User: The target is a YbaB/EbfC DNA-binding family protein from Nocardioides, possibly just one domain of it.

Target sequence: MSYTPPTQVTADNLDQVAEDYRRRAENADLAADRVLAIRAVGRSAQGLVEVTVDGSAVVVDIEFSAGAPSSHAALGFALKQAHDRAVAEWNRQVKAIAEETLPDDPQLRDHMASQSDADLLAHIDPANLDDDDESRP

Starting minibinder sequence: MSREERLEIILIYFEAYVHFRLFQYLIPRNGMSPEERKKIKEKMDRNFENAIELGRELFKEEEQ

Predicted starting complex, target first:
Amino acid sequence: MSYTPPTQVTADNLDQVAEDYRRRAENADLAADRVLAIRAVGRSAQGLVEVTVDGSAVVVDIEFSAGAPSSHAALGFALKQAHDRAVAEWNRQVKAIAEETLPDDPQLRDHMASQSDADLLAHIDPANLDDDDESRP
Amino acid sequence: MSREERLEIILIYFEAYVHFRLFQYLIPRNGMSPEERKKIKEKMDRNFENAIELGRELFKEEEQ
Repeated sequence: MSYTPPTQVTADNLDQVAEDYRRRAENADLAADRVLAIRAVGRSAQGLVEVTVDGSAVVVDIEFSAGAPSSHAALGFALKQAHDRAVAEWNRQVKAIAEETLPDDPQLRDHMASQSDADLLAHIDPANLDDDDESRP
Repeated sequence: MSREERLEIILIYFEAYVHFRLFQYLIPRNGMSPEERKKIKEKMDRNFENAIELGRELFKEEEQ
């Protein structure tokens, strides 16, 4: 059975409702703290570029490997691909955290997952996620 | 506004508070400084407590 907010606050239930919302808020803080600790990594298909995003899905590191020369266009594509894969890994980790920290609060858990999916879709090209086996956690 | 509508607003406020506590991890994207984020959190904490007190005041009117 999932948590469902009460339909009405009464004199008899006000303090209990407030305490329930404090507990939900404490669990929400734990979830947010776990998300803020994320460092999610994506790599381009050939491993030439590695992007790391933080818990807000903001790029915090970009690494280039030594390798065969590539054009500016190929490098730009690889960078975008690595970024998009990093954000996808971030999305996966956000959803895992939601399941682990909010097991008894399906409304918050589902909202967290759907917001993360919306963030992913707003910022990435889904075609960049199609390569098999090249991404790393 | 009726008493029932005022009490419904308190629940809306409680929901907004919980969602703020969850989605605080998105705040750094907005370019806010750590100091600004702290001030917003403090304001939301105070607003939550104020909503509880509003509920207590509304029920005080029923004592007679």

Where does the binder sit?

Reply: Its two helices lie along a target helix running through Leu14, Tyr21, Ala25 and Ala32. The binder's first helix also reaches the target's Leu108, His111 and Met112 and the loop around Ser56, while its second extends to the loop around Val9. The structures are computed, and every statement about binding rests on a prediction for the interface, with nothing measured.

User: With that binder as the baseline, what does Tyr25Gln do?

Reply: Predicted affinity is much lower. The binder's Tyr25 covers target Ala32, Val35 and Leu36 and makes a backbone hydrogen bond with Ser56. Glutamine keeps Ala32 and hydrogen-bonds to Asp29, while binder Leu26 moves onto the nonpolar patch. That rearrangement seems a poor substitute for the ring.

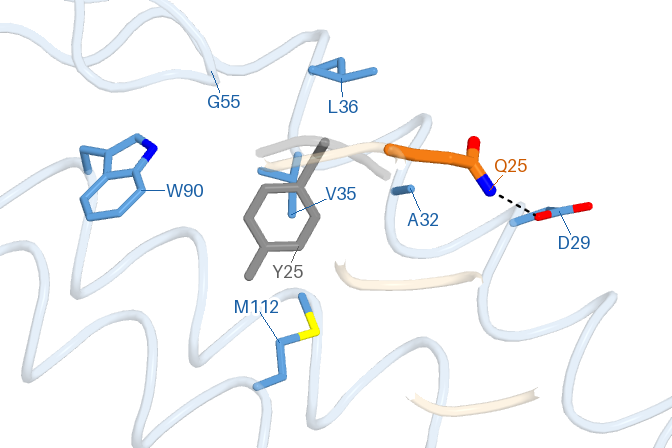
Tyr25Gln near target Asp29, Ala32, Val35 and Leu36, with the old side chain gray, the new one orange and target residues blue. Only one of the repeated predictions is pictured each time, with dashes for its possible hydrogen bonds; the discussion ignores those that don't recur across predictions.

User: What about Leu11Ala, His19Tyr, Tyr25Ile and Phe59Val together?

Reply: Computed binding goes down sharply, and the mutant cannot be placed reliably on the target. All four original residues touch it: Leu11 at Val9, His19 at Leu108 and His111, Tyr25 around Val35, and Phe59 from Val9 to Leu14. Shrinking three of them may remove too much nonpolar surface, but no single mutation can be blamed.

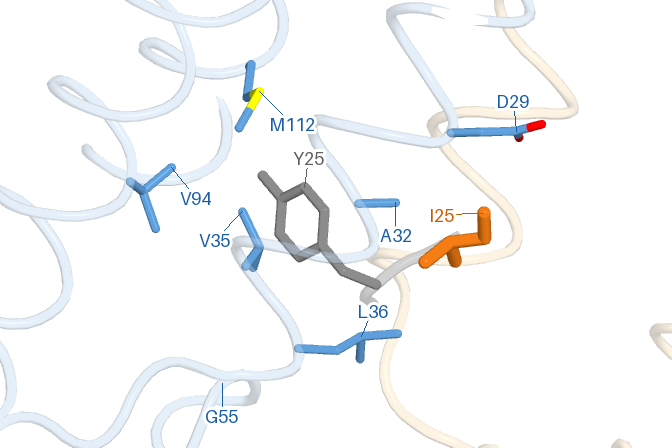
Tyr25Ile with target Ala32, Val35, Leu36 and Met112.

User: And Arg21Leu?

Reply: It is predicted to be helpful, and this mutant becomes the baseline. The binder gives up a salt bridge to target Asp29 but keeps its contact with Ala25. Alanines leave a shallow, nonpolar face on a helix, which plausibly suits leucine better than a long, charged arginine.

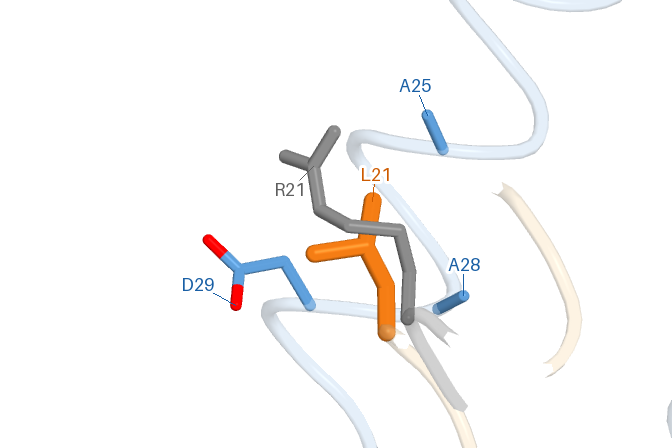
Arg21Leu beside target Ala25, Ala28 and Asp29.

User: What happens with Met44Tyr, in the second helix?

Reply: Predicted affinity is higher, so Tyr44 is carried forward. Neither side chain holds a lasting contact with the target. Elsewhere, binder Phe14 regains target Ala18 and binder Gln24 regains Ala32, both lost with Arg21Leu. The effect may be indirect, through how the binder's helices sit together.

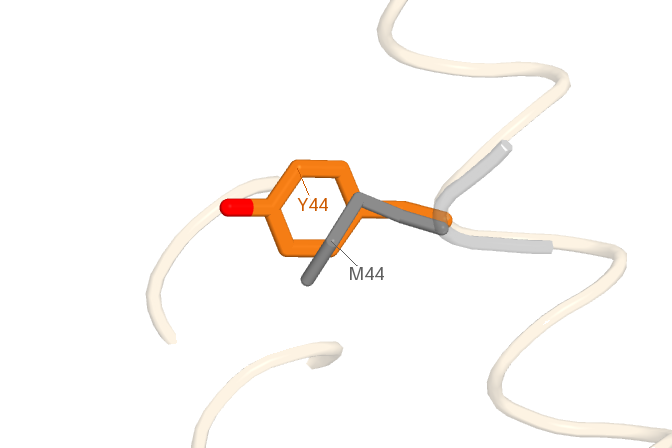
Met44Tyr, with no target residue near enough to draw.

User: How do Arg6Ile, Leu21His, Leu26Ile and Ile40Leu fare as a set?

Reply: They are predicted to be harmless, with no real gain, so the baseline stays. Binder Leu21 now lies against target Ala25, Ala28 and Asp29; histidine drops Ala28 but hydrogen-bonds to Asp29. Binder position 26 trades target Gln115 for Leu120 and Leu121, Leu40 grazes Pro126, and position 6 stays clear. Binder Phe23 loses Met112 and Gln115, so gains and losses may cancel.

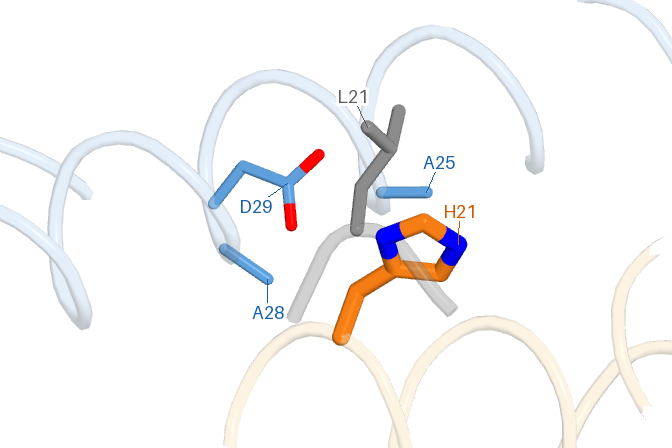
Leu21His with target Ala25, Ala28 and Asp29.

User: What of Ile27Ala, Asn30Gln, Ile52Val and Glu63Ala?

Reply: Computed binding goes up, and all four enter the baseline. Only binder position 52 stays in touch with the target, meeting Ala18 as either isoleucine or valine. Binder Tyr25 also loses a contact with target Trp90. These contacts do not explain the gain, and it cannot be assigned to one mutation.

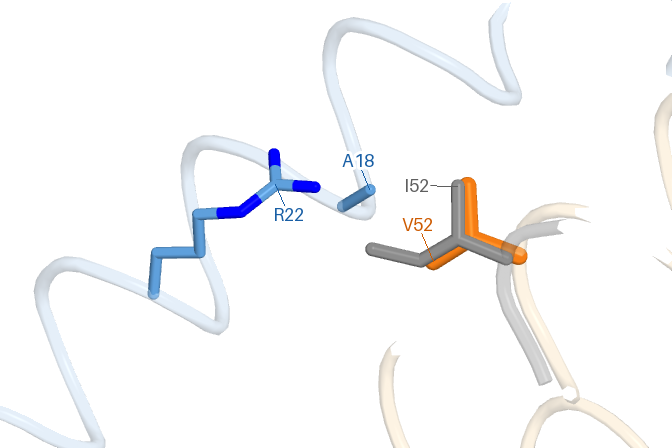
Ile52Val near target Ala18 and Arg22.

User: What does Val18Trp do?

Reply: It is predicted to be very harmful. Binder Val18 sits among target Tyr21, Arg24, Ala25 and Leu108. Tryptophan keeps the first two and reaches Tyr3 and Gln107, but the binder moves, pulling its Leu11 off target Gln8 and Val9. The space probably cannot take so large a ring.

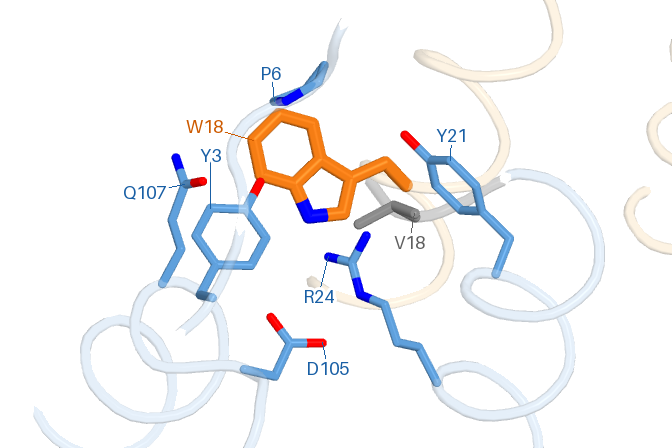
Val18Trp with target Tyr3, Tyr21, Arg24 and Gln107, the old binder superimposed on the new pose.

User: And Phe14Ala?

Reply: Predicted affinity is far lower. The binder's phenylalanine spans target Val17, Ala18 and Tyr21, whereas alanine reaches only Tyr21. With nothing else changed, a methyl group likely leaves too much of this nonpolar surface uncovered.

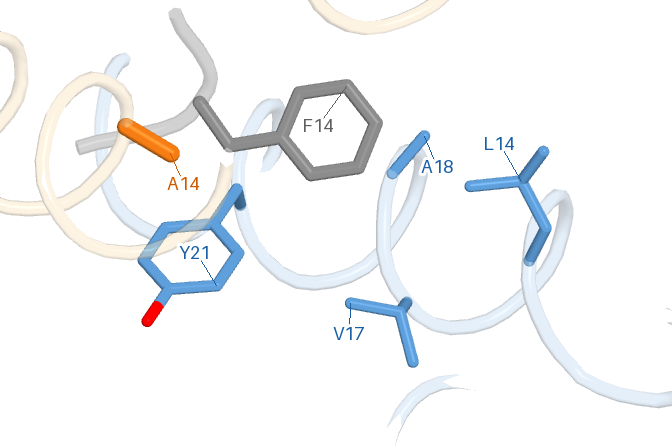
Phe14Ala beside target Leu14, Val17, Ala18 and Tyr21.

User: How about Phe48Val?

Reply: Computed binding goes down steeply. From the binder's second helix, Phe48 rests against target Ala18, Tyr21 and Arg22, and valine appears too short to reach them. The binder settles differently, losing the salt bridge from its Glu49 to target Arg22 and the contact from its Val52 to Ala18.

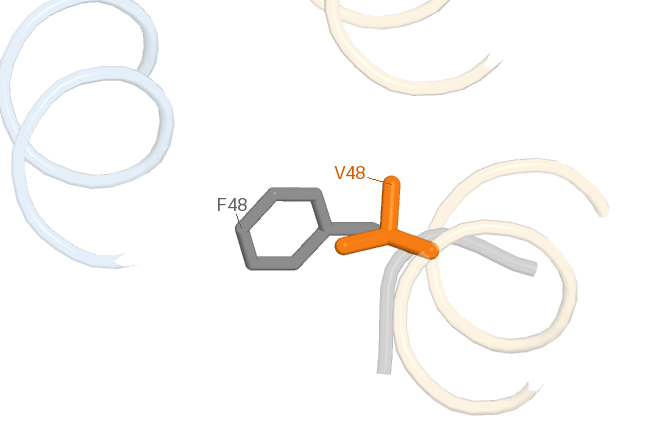
Phe48Val, with the old binder superimposed on the new pose and no target residue near enough to draw.

User: Suppose Phe14Ser comes with Leu22Phe, Arg29Lys and Lys41Arg?

Reply: Predicted affinity is about the same, and the baseline is kept. Like alanine, binder Ser14 touches only target Tyr21. Binder Phe22 leaves Ala28, keeps Leu108 and Met112, and adds Leu102 and His111. Binder Lys29 loses the hydrogen bond to Ser56 but still pairs with Asp119, and Arg41 still pairs with Asp29. The larger ring at 22 may offset the loss at 14, though no mutant tests it alone.

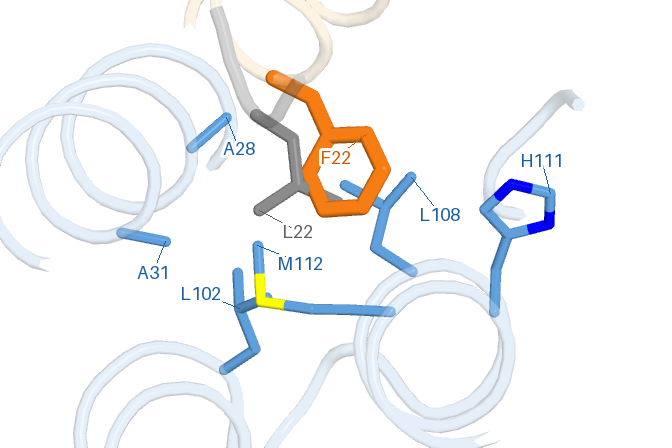
Leu22Phe among target Ala28, Leu102, Leu108, His111 and Met112.

User: What is the result for Phe48Leu?

Reply: This mutation is predicted to be strongly harmful. Leucine retains target Arg22 but misses Ala18 and Tyr21, and binder Glu15 loses its hydrogen bond to Tyr21. Taken with the valine result, this suggests that position 48 needs the reach and flat face of a ring as well as nonpolar character.

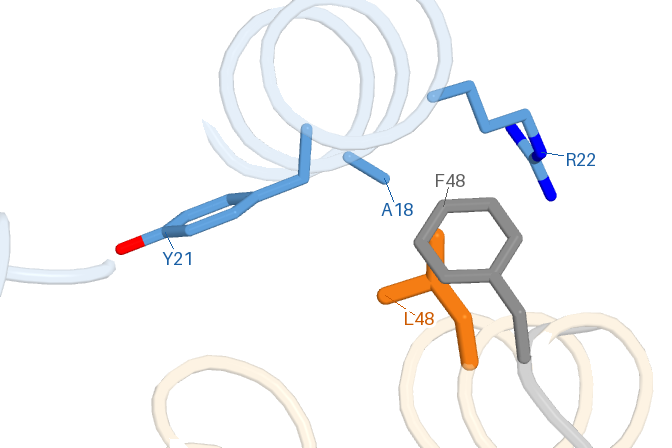
Phe48Leu with target Ala18, Tyr21 and Arg22.

User: And Leu11Tyr, Arg29Val, Lys41Arg and Glu49Pro?

Reply: Computed binding goes down, and the binder changes position. Its Tyr11 keeps target Val9 and exchanges Gln8 for Tyr21, while its Arg41 preserves the pairing with Asp29. Binder Val29 only brushes Ser56 and Val58, giving up the hydrogen bond to Ser56 and the salt bridge to Asp119. Binder Pro49 loses the salt bridge to Arg22 and may also distort its helix. Any of these changes could contribute.

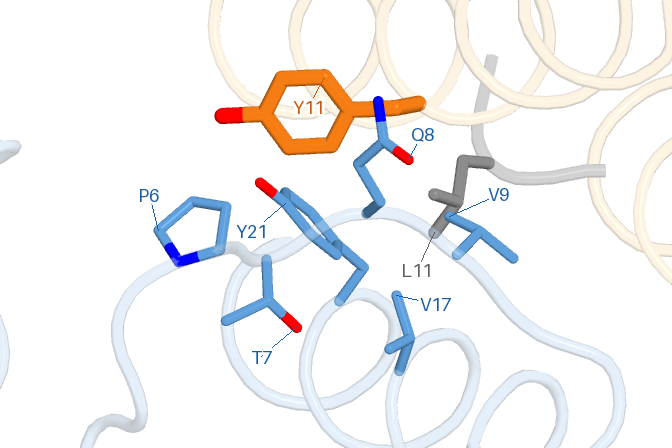
Leu11Tyr near target Gln8, Val9, Val17 and Tyr21.

User: What about Leu22Lys, Lys41Arg, Val52Thr and Arg56Lys?

Reply: Predicted affinity is drastically lower, and no dependable bound arrangement emerges. In the baseline, binder Lys41 and Arg56 pair with target Asp29 and Asp15, and those swaps conserve charge. Val52Thr adds polarity beside target Ala18. Leu22Lys is the likeliest cause, since it would put a charge among target Ala28, Leu108 and Met112, but it is not tested separately.

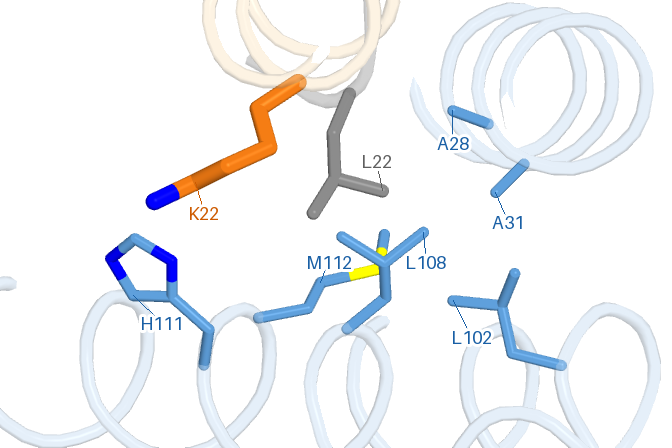
Leu22Lys with target Ala28, Leu108 and Met112, the mutant superimposed on the baseline's pose.

User: How does Phe23Ile fare?

Reply: It is predicted to be harmful. Binder Phe23 lies across target His111, Met112 and Gln115, while isoleucine just skims His111. Binder Leu22 picks up His111, but binder Gln24 and Tyr25 both lose Ala32. A shorter, branched side chain apparently cannot span this stretch of helix.

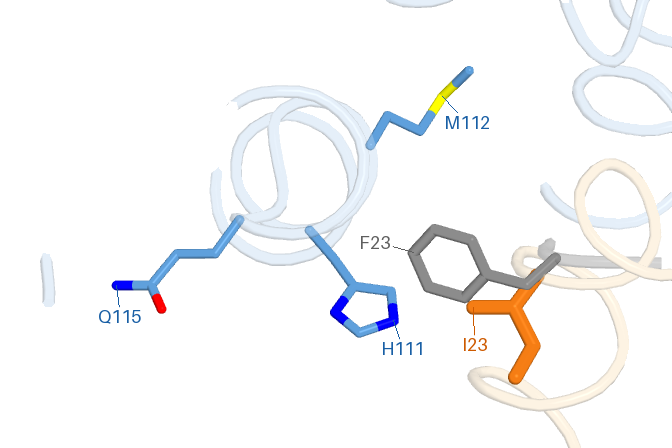
Phe23Ile beside target His111, Met112 and Gln115.

User: What does the charge reversal Arg56Glu do?

Reply: Computed binding is essentially unchanged, and the baseline keeps arginine. Binder Arg56 touches target Leu14 and forms a salt bridge with Asp15. Glutamate loses both and puts a like charge near Asp15, and binder Val52 slips off Ala18. Perhaps water screens the charges at this end of the site, so the pairing counts for little.

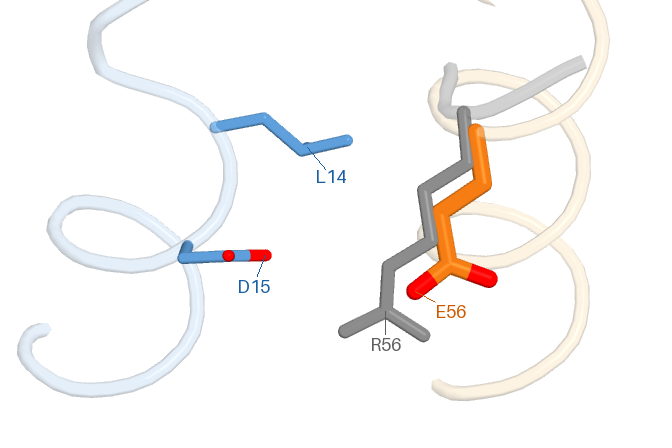
Arg56Glu with target Leu14 and Asp15.

User: And the combination of Glu15Gln, Leu21Lys, Glu49Lys and Phe59Asn?

Reply: Predicted affinity is lower. Binder Lys21 keeps leucine's contacts and adds a salt bridge to target Asp29. However, binder Gln15 loses the hydrogen bond to Tyr21 and the salt bridge to Arg24, and Lys49 no longer pairs with Arg22. Binder Asn59 hydrogen-bonds to the backbone of target Ala11 but leaves Val9, Thr10 and Leu14. Together, the losses seem to outweigh the new bonds.

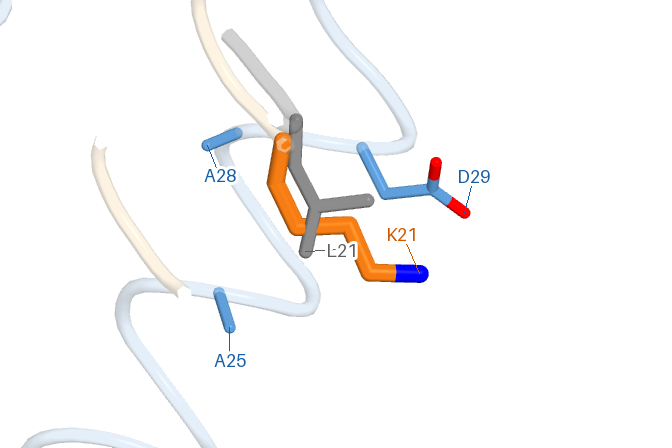
Leu21Lys near target Ala25, Ala28 and Asp29.

User: What happens with Ile12Tyr, Leu21Asn, Gln24Arg and Pro28Ala?

Reply: The set is predicted to be harmful. Binder Arg24 gains salt bridges to target Asp29 and Asp33, but Asn21 loses Ala28. Binder position 12 remains off the target, and 28 still only grazes Leu36 and Ser56. The binder is displaced, with its Phe23 leaving target Met112 and Gln115 for Leu120. That movement may cost more than the charge pairs supply.

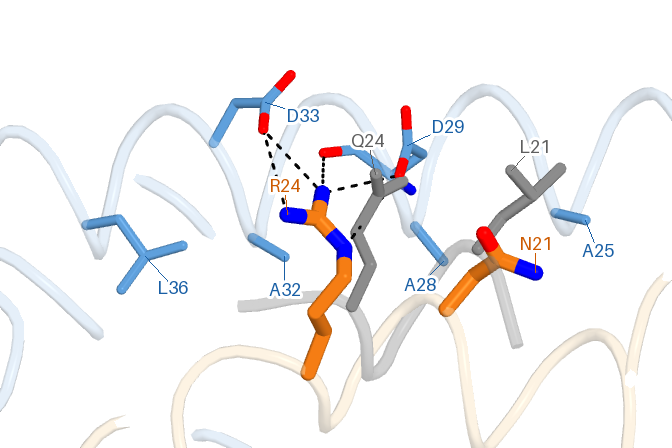
Leu21Asn and Gln24Arg with target Ala25, Ala28, Asp29, Ala32 and Asp33.

User: And Phe59Trp?

Reply: Computed binding goes down. Binder Phe59 nestles against target Val9, Thr10, Ala11 and Leu14, where the loop meets the helix. Tryptophan holds only Ala11, and binder Leu11 loses Gln8. The bulkier ring probably fits this corner less well.

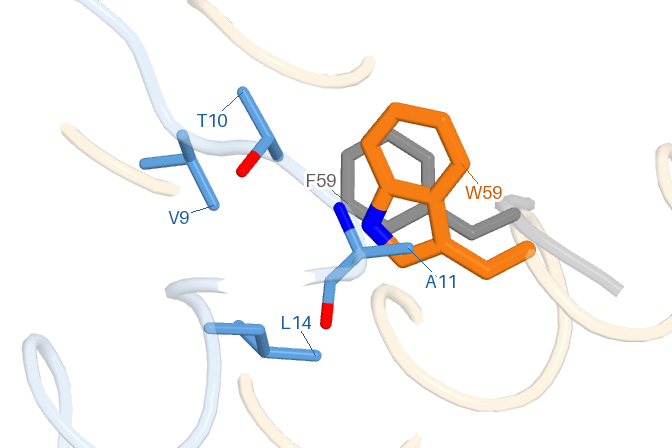
Phe59Trp beside target Val9, Thr10, Ala11 and Leu14.

User: Which design comes out best overall?

Reply: The baseline carrying Arg21Leu, Ile27Ala, Asn30Gln, Met44Tyr, Ile52Val and Glu63Ala. Its predicted affinity is much higher than the starting binder's, and its interface is modelled with confidence.

Final sequence: MSREERLEIILIYFEAYVHFLLFQYLAPRQGMSPEERKKIKEKYDRNFENAVELGRELFKEEAQ

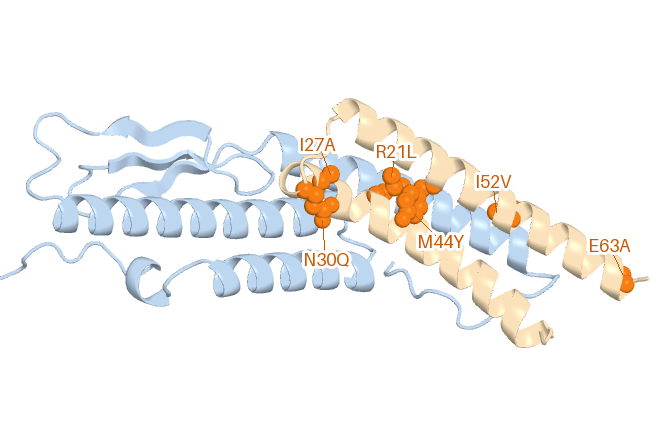
The whole final complex, with the target pale blue, the binder pale orange and the side chains that differ from the start as orange spheres.

User: So what does this target want from a binder?

Reply: The predictions favor closely fitted nonpolar side chains along the target's helices. The clearest support is for the binder's aromatic residues: Phe48 against target Ala18, Tyr21 and Arg22, Tyr25 over Ala32, Val35 and Leu36, Phe23 across His111 and Met112, and Phe59 beside Val9 and Leu14. Binder Phe14, over target Val17 and Tyr21, also matters, although a mutant with other changes tolerates its loss.

Between these rings, they favor a compact residue such as valine at binder position 18, leucine over arginine at 21, and a nonpolar residue at 22 facing target Leu108 and Met112. Tyrosine at 44 helps in the models without directly gripping the target.

Salt bridges are a less reliable guide. Those from binder Arg21 and Arg56 appear dispensable, while those from Glu15, Arg29 and Glu49 may be worth keeping, though none of the three is mutated alone. The predictions argue against shrinking the aromatic residues, putting tryptophan at 18 or 59, and probably burying a charge at 22.